# Mutating a minibinder against ribosome-binding factor A

The target is ribosome-binding factor A from an unclassified Candidatus Omnitrophota bacterium.

Target sequence: MSRLERVAQQLKREISKILLSEVQDPRIGFLTVTNVKVSPDLRVAKVYYTILGDEKLRESTQEGLESATRYIRRLVAHRMKIKFIPEIRFYFDSELTRRLKVDKILDELRDETMEFDKEEDSSEQ

Starting binder sequence: QSIRAEILQRLANEKIQPFVEKGKVSPELYKLYKEFQLHVIDGNEDEAEEALEKIIKELKKLQ

All structures and binding effects below are model predictions, so experiments could tell a different story.

## Mutant 1: Ile16Glu and Tyr33Phe

Ile16Glu with Tyr33Phe is predicted to impair binding severely relative to the starting design, which stays the template for further mutations. In the template, Ile16 on helix 1 rests against target Phe30 and Leu52, while Tyr33 on helix 2 touches target Phe30 and hydrogen-bonds to target Thr32.

The mutant cannot be placed reliably on the target, so it has no contacts to compare. Putting a charge among hydrophobic side chains and removing a hydrogen-bonding hydroxyl could both be costly.

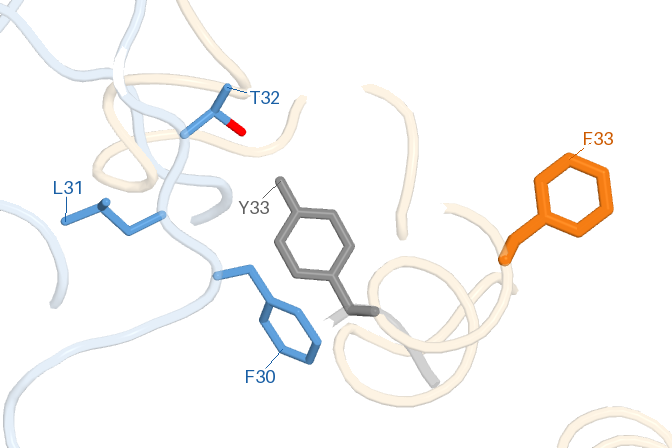
Tyr33Phe near target Phe30, Leu31 and Thr32, with the mutant overlaid on the template's pose (old side chain gray, new one orange, target residues blue). These views use one predicted model apiece and draw its polar contacts as dashes; the discussion ignores those that don't recur across predictions.

## Mutant 2: Leu29Val and Asp42Glu

Leu29Val and Asp42Glu, both on helix 2, give a much poorer predicted binder and are dropped. Leu29 reaches target Phe30, but the shorter valine has no stable partner, and binder Tyr30 also loses target Gly29. Glu42 keeps the aspartate's salt bridge to target Lys17 and adds one to target Arg13. The lost packing may outweigh that gain, though the two mutations cannot be judged separately.

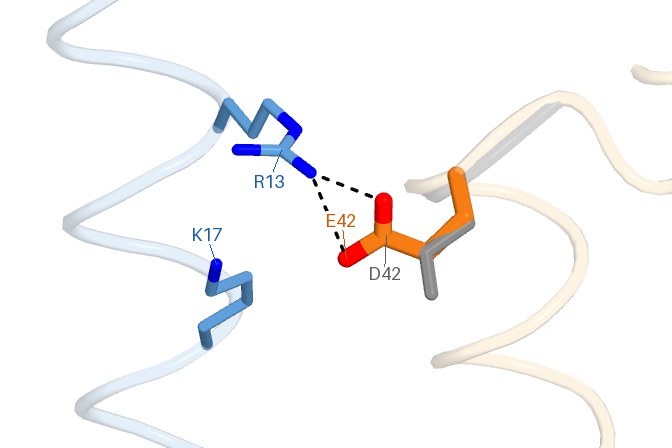
Asp42Glu with target Arg13 and Lys17, the template overlaid on the mutant's pose.

## Mutant 3: Ile16Phe

Ile16Phe comes out about level in the prediction, so the template is unchanged. Where isoleucine sits against target Phe30 and Leu52, the larger ring only grazes Leu52, and the binder shifts. Binder Gln9 and Glu21 pick up target Thr32 and Gly53, respectively, while binder Leu29 and Tyr30 let go of target Phe30 and Gly29. These gains and losses seem to cancel.

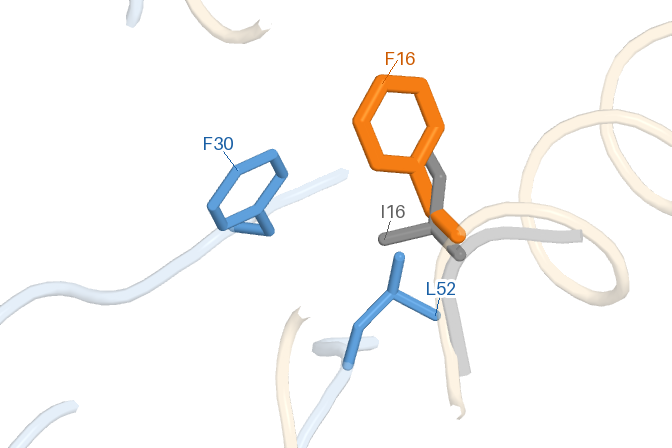
Ile16Phe beside target Phe30 and Leu52.

## Mutant 4: Tyr30Asn

Tyr30Asn, on helix 2, makes little difference to predicted binding and is not adopted. The tyrosine lies against Gly29 and Phe30 in a target loop, whereas the small, polar asparagine only brushes Phe30. In this template, the packing of the tyrosine ring appears to be dispensable.

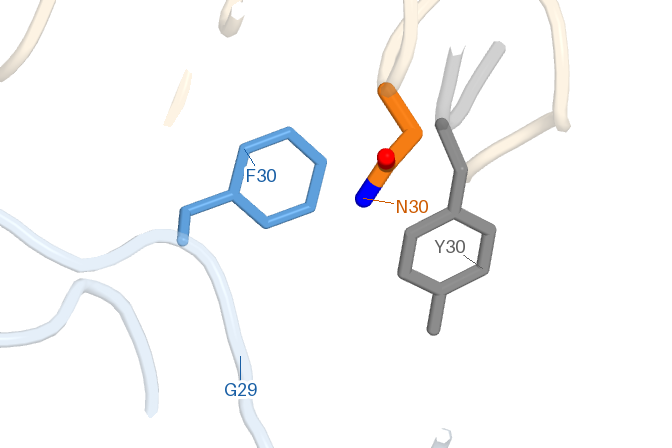
Tyr30Asn next to target Gly29 and Phe30.

## Mutant 5: Gln17Trp and Gln37Leu

With Gln17Trp and Gln37Leu, the binder comes out far behind in the prediction, and neither is kept. Gln17 on helix 1 touches target Leu52 and hydrogen-bonds to the backbone of target Gly53. Tryptophan contacts both but forms no such bond. On helix 2, Leu37 meets target Leu20 just as the glutamine does.

Elsewhere, binder Tyr30 gains a hydrogen bond to the target's Gly29 backbone, and binder Ile41 loses target Arg13. Hydrophobic replacements may leave polar target groups without partners, but these modest contact changes hardly explain so large a drop.

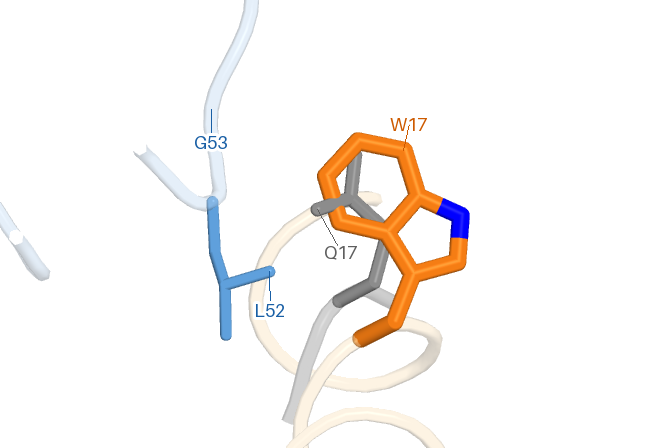
Gln17Trp with target Leu52 and Gly53.

## Mutant 6: Lys34Val and Gln37Tyr

Combining Lys34Val and Gln37Tyr on helix 2 is predicted to impair binding, so the template stands. Valine retains the lysine's contact with target Leu20. Tyr37 leaves that leucine for target Ser16 and Thr32 and hydrogen-bonds to the backbone of target Val33. The binder also moves, perhaps to accommodate the ring, although either mutation could account for the loss.

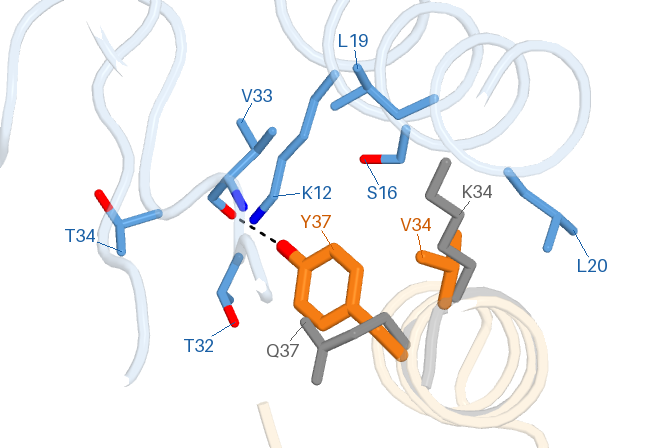
Gln37Tyr and Lys34Val among target residues including Ser16, Leu20, Thr32 and Val33, the template overlaid on the mutant's pose.

## Mutant 7: Asn13Gln and Leu29Asp

The mutant carrying Asn13Gln and Leu29Asp is a far poorer predicted binder and is set aside. Position 13, on helix 1, touches target Leu52 with either amide. Asp29, however, gives up the leucine's contact with target Phe30. The binder settles differently, with its Ile16 also losing Phe30 and its Tyr33 gaining target Leu52.

As in mutant 2, a large drop accompanies the removal of Leu29. That suggests the leucine matters, though a second mutation is present each time.

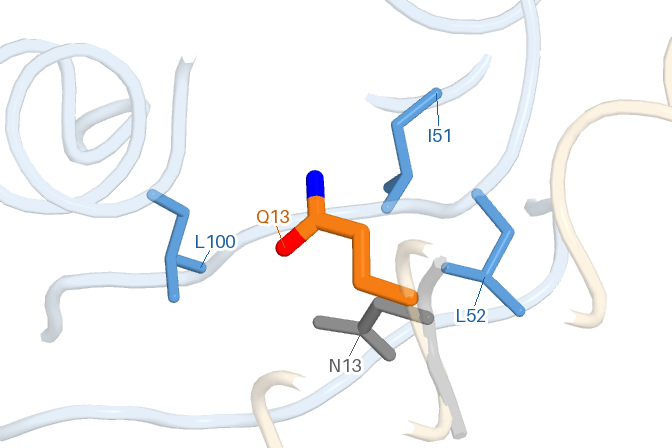
Asn13Gln near target Ile51, Leu52 and Leu100, the template overlaid on the mutant's pose.

## Mutant 8: Asn13Asp

Asn13Asp is predicted to improve binding, and this mutant becomes the template. Aspartate has nearly the shape of asparagine and sits against target Leu52 as before. The contacts change on the other helix, where binder Gln37 gains a hydrogen bond to the backbone of target Leu31 and binder Ile41 loses target Arg13.

Better seating against the target strand containing Leu31 may be the benefit. The contacts show no direct role for the new negative charge.

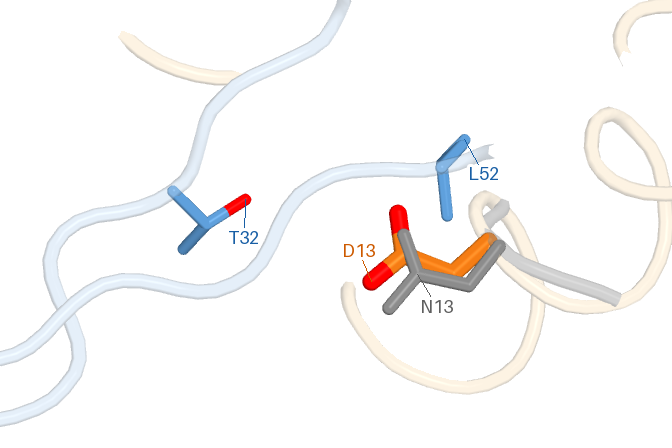
Asn13Asp with target Thr32 and Leu52.

## Mutant 9: Val20Ile and Lys34Arg

Val20Ile and Lys34Arg put the mutant far behind the new template in the prediction, and both are discarded. Ile20 on helix 1 touches target Phe30 and Leu52, as valine does. Arg34 preserves the lysine's packing and backbone hydrogen bond at target Leu20 and adds a bond to the backbone of target Leu19. Binder Ile41 also regains target Arg13.

These contacts do not explain the result. Both side chains grow, so crowding is one possibility.

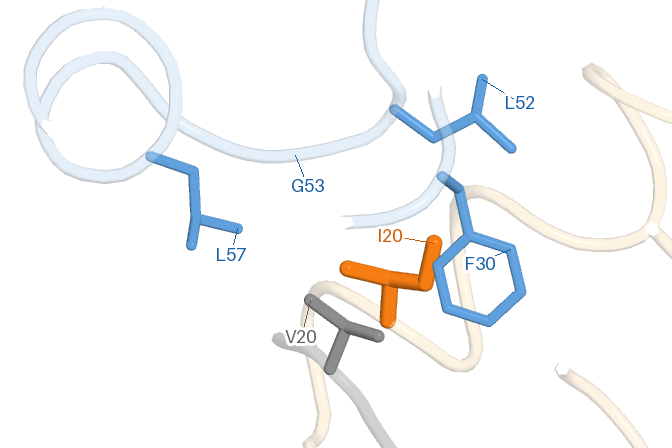
Val20Ile beside target Phe30, Leu52, Gly53 and Leu57.

## Mutant 10: Tyr30Asp and Gln37Leu

Tyr30Asp plus Gln37Leu yields a poorer predicted binder, leaving the template in place. Asp30 still touches target Phe30. Leu37 keeps target Leu20 but cannot make the glutamine's hydrogen bonds to target Thr32 and the Leu31 backbone. Binder Leu29 and Lys34 also lose their packing against target Phe30 and Leu20, respectively, while binder Ile41 gains target Arg13.

The missing bonds to the strand are a plausible cause, though an acid beside the target's phenyl ring may contribute.

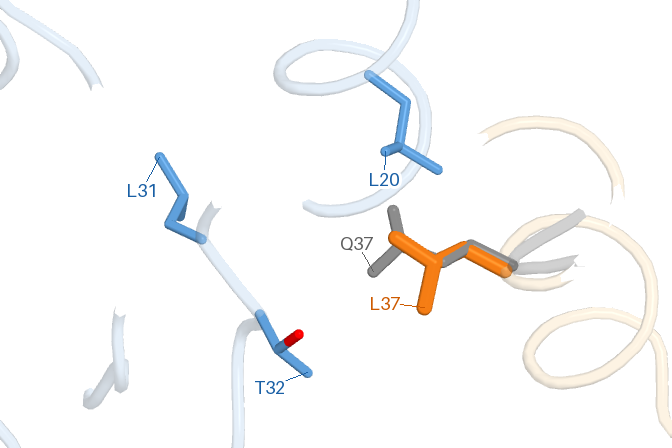
Gln37Leu with target Leu20, Leu31 and Thr32, the template overlaid on the mutant's pose.

## Mutant 11: Lys34Asp

Lys34Asp alone is predicted to impair binding sharply, so lysine stays. In the template, it lies against Leu20 on a target helix and hydrogen-bonds to that residue's backbone. Aspartate scarcely reaches the leucine. It lacks the lysine's long aliphatic stem, and its carboxylate cannot donate a hydrogen bond to a backbone carbonyl, which probably explains the loss. Length and positive charge may not be sufficient, however, since arginine offers both in mutant 9.

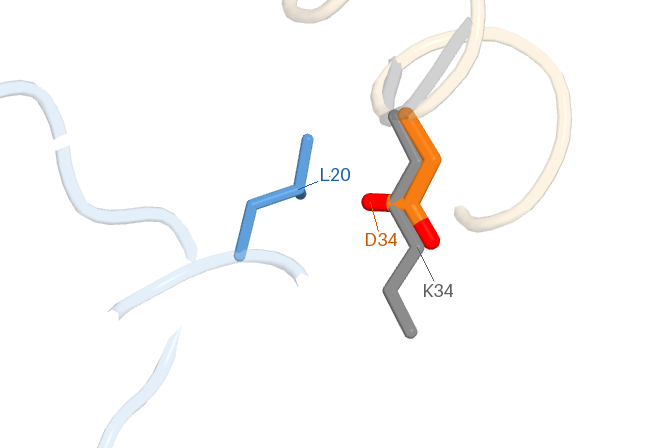
Lys34Asp beside target Leu20, the template overlaid on the mutant's pose.

## Mutant 12: Gln9His

Gln9His, on helix 1, comes out ahead in the prediction and joins Asn13Asp in the template. Glutamine makes only glancing contact with target Thr32, whereas histidine both rests against it and hydrogen-bonds to it. Threonine offers a methyl group and a hydroxyl, and a fairly rigid, polar ring seems well suited to that mixed surface.

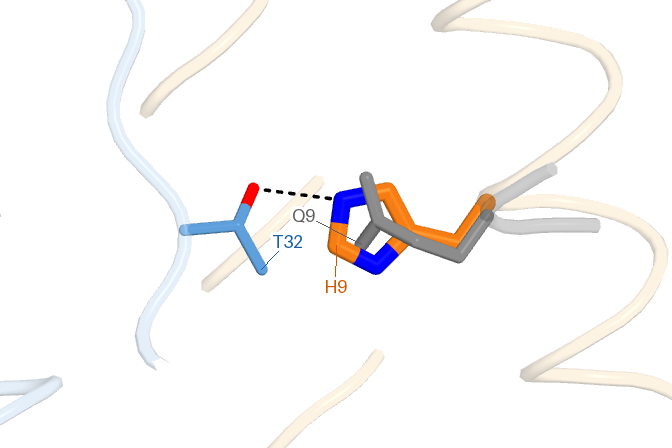
Gln9His next to target Thr32.

## Mutant 13: Ile7Arg and Gln17Ala

Ile7Arg and Gln17Ala, both on helix 1, make a better predicted binder and are carried forward together. Position 7 has no consistent contact with the target before or after. Ala17 gives up the glutamine's hydrogen bond to the backbone of target Gly53 and only skims target Leu52.

The contacts therefore do not account for the gain. Alanine favors helices and arginine suits an exposed surface, so the benefit could lie within the binder itself, from either mutation or both.

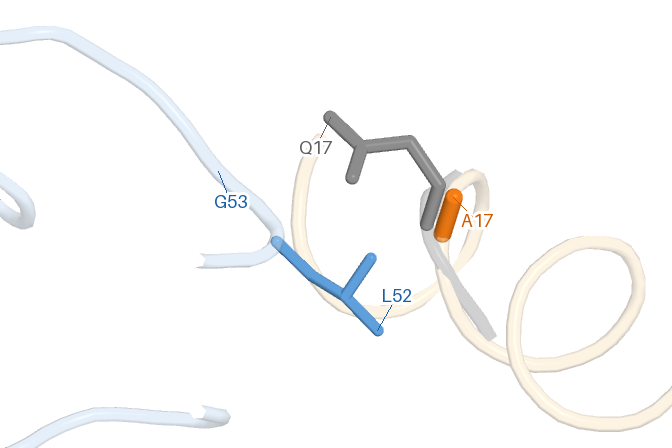
Gln17Ala with target Leu52 and Gly53.

## Mutant 14: Tyr30Val

Tyr30Val falls behind in the prediction and is not kept. In the current template, the tyrosine touches target Phe30 and hydrogen-bonds to the backbone of target Ile28 and Gly29. Valine retains only the Phe30 contact.

Asparagine is tolerated here in mutant 4, but the tyrosine in that earlier template lacks these hydrogen bonds, so there may now be more to lose. The branched valine is also a mediocre helix former.

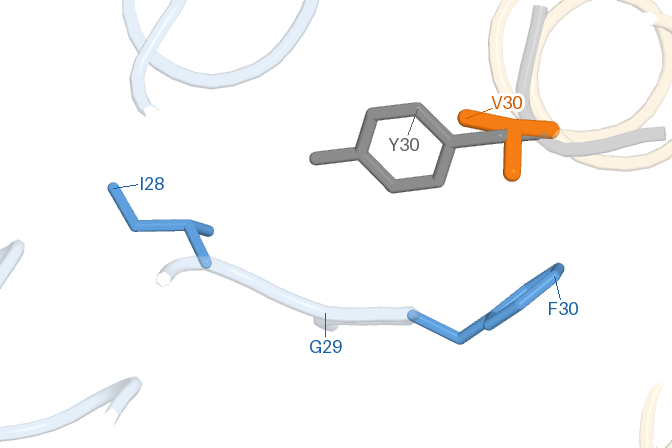
Tyr30Val beside target Ile28, Gly29 and Phe30.

## Mutant 15: Tyr30Val and Tyr33Trp

Pairing Tyr30Val with Tyr33Trp is predicted to impair binding, and the template keeps both tyrosines. Val30 again loses the bonds to the target loop. Trp33 spreads from target Phe30 onto Leu20 and Leu31 but forfeits the hydrogen bond to target Thr32. Binder Gln37 also loses its bonds to target Leu31 and Thr32. Since Tyr30Val is unfavorable alone, the safe reading is that tryptophan's broader packing does not rescue it.

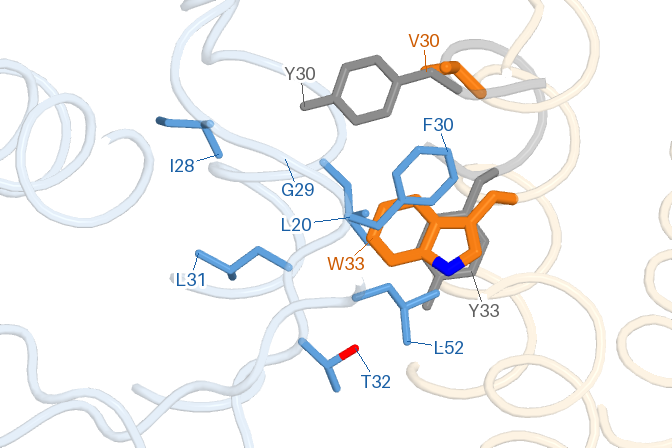
Tyr33Trp and Tyr30Val with target Leu20, Leu52 and the stretch from Ile28 to Thr32.

## Mutant 16: Gln37Lys and Leu38Phe

Gln37Lys and Leu38Phe, neighbors on helix 2, produce a much poorer predicted binder and are rejected. The template's Gln37 touches target Leu20 and hydrogen-bonds to target Leu31 and Thr32, while its Leu38 lies against target Lys17 and Leu20.

No dependable binding arrangement emerges for the mutant, so any explanation is tentative. Lysine cannot both donate and accept hydrogen bonds as an amide does, and phenylalanine may be too bulky against the target helix.

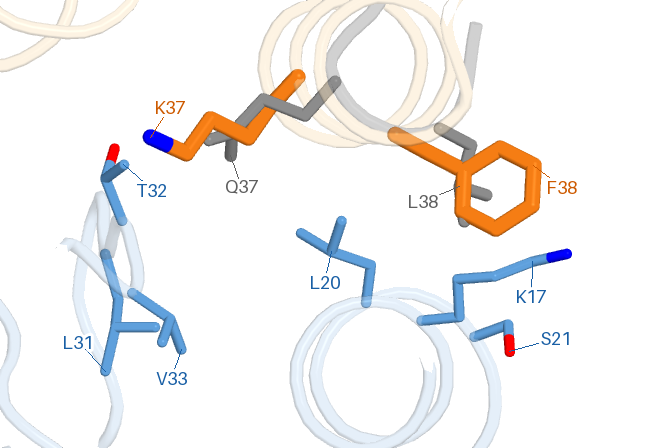
Gln37Lys and Leu38Phe near target residues including Lys17, Leu20, Leu31 and Thr32, the mutant overlaid on the template's pose.

## Mutant 17: Leu38Met

Leu38Met leaves predicted binding about where it is, and leucine is retained. Methionine reaches the same target residues, Lys17 and Leu20. A flexible hydrophobic side chain of similar volume apparently covers this patch about as well.

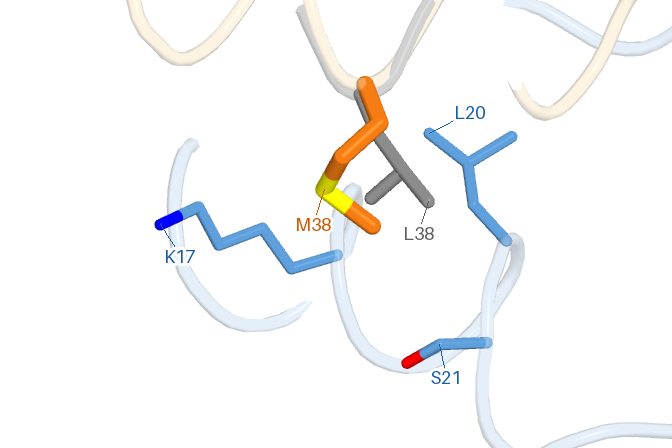
Leu38Met with target Lys17, Leu20 and Ser21.

## Mutant 18: Val25Thr and Tyr33Trp

Val25Thr with Tyr33Trp runs about even with the template in the prediction, and neither is adopted. Thr25, in the loop between the binder's helices, keeps the valine's contact with target Phe30. Trp33 still touches that ring and again trades the hydrogen bond to target Thr32 for packing against target Leu20 and Leu31. Binder His9 loses its bond to Thr32 too. The added hydrophobic contact may offset the lost polar ones.

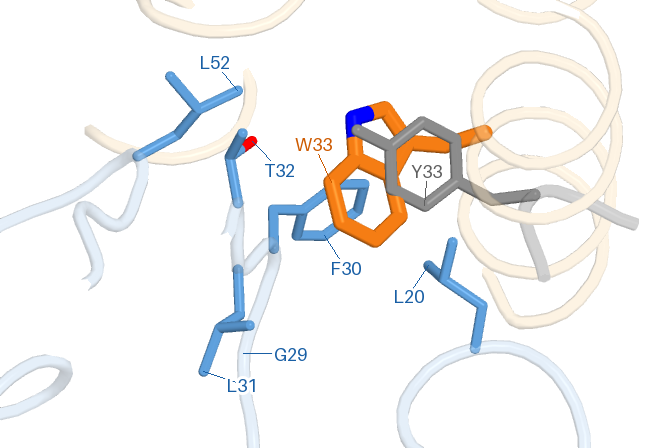
Tyr33Trp among target Leu20, Gly29, Phe30, Leu31, Thr32 and Leu52.

## Mutant 19: Val25Thr

By itself, Val25Thr has no clear effect on predicted binding, so the template stays. Threonine resembles valine in shape and likewise touches target Phe30, while binder Ile41 picks up target Arg13. This loop position seems able to take a hydroxyl. Read alongside mutant 18, the result suggests that Tyr33Trp is roughly neutral as well.

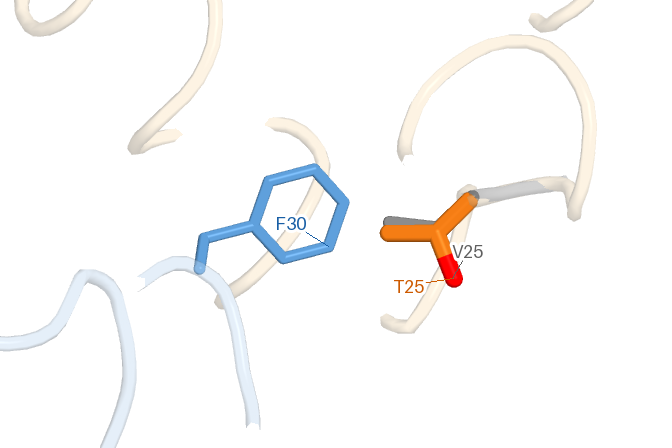
Val25Thr beside target Phe30.

## The final design and what the target wants

The best design overall is mutant 13, which carries Ile7Arg, Gln9His, Asn13Asp and Gln17Ala. It is a far better predicted binder than the starting design, and its interface is modelled with confidence.

Final binder sequence: QSIRAERLHRLADEKIAPFVEKGKVSPELYKLYKEFQLHVIDGNEDEAEEALEKIIKELKKLQ

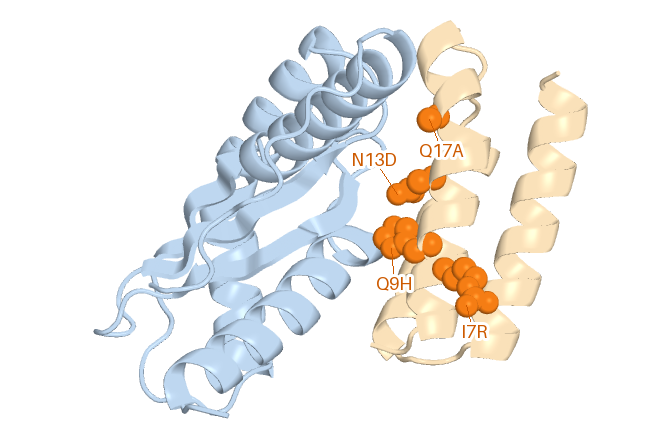
The final complex, with the target pale blue, the binder pale orange and the side chains that differ from the start as orange spheres.

The predictions favor a hydrophobic cradle around target Phe30 and Leu52. Binder Ile16 and Val20 touch both, while Val25, Leu29, Tyr30 and Tyr33 gather around the phenylalanine. Some variation is tolerated, including Phe16, Thr25 and apparently Trp33. Tyrosine is preferred to valine at binder position 30, where it can bond to the target's loop backbone. Near target Leu52, the binder does well with Asp13, and with Ala17 when accompanied by Arg7.

Along the target strand at Leu31 and Thr32, the favored binder residues are hydrogen-bonding ones, His9 and Gln37. Against the target helix, the preferred design uses Lys34 to reach Leu20, leucine or methionine at position 38, and Ile41 against Ser16 and Lys17. Binder Asp42 pairs with target Arg13 and Lys17, though neither it nor Ile41 is tested alone.

The clearest mutations to avoid are Lys34Asp and Tyr30Val, each predicted to impair binding by itself. With less certainty, the double mutants argue against placing acids around target Phe30, shortening binder Leu29, replacing Gln37, or enlarging Val20 and Lys34 together. Extra contacts alone are an unreliable guide, since several mutants gain them and still come out behind in the prediction.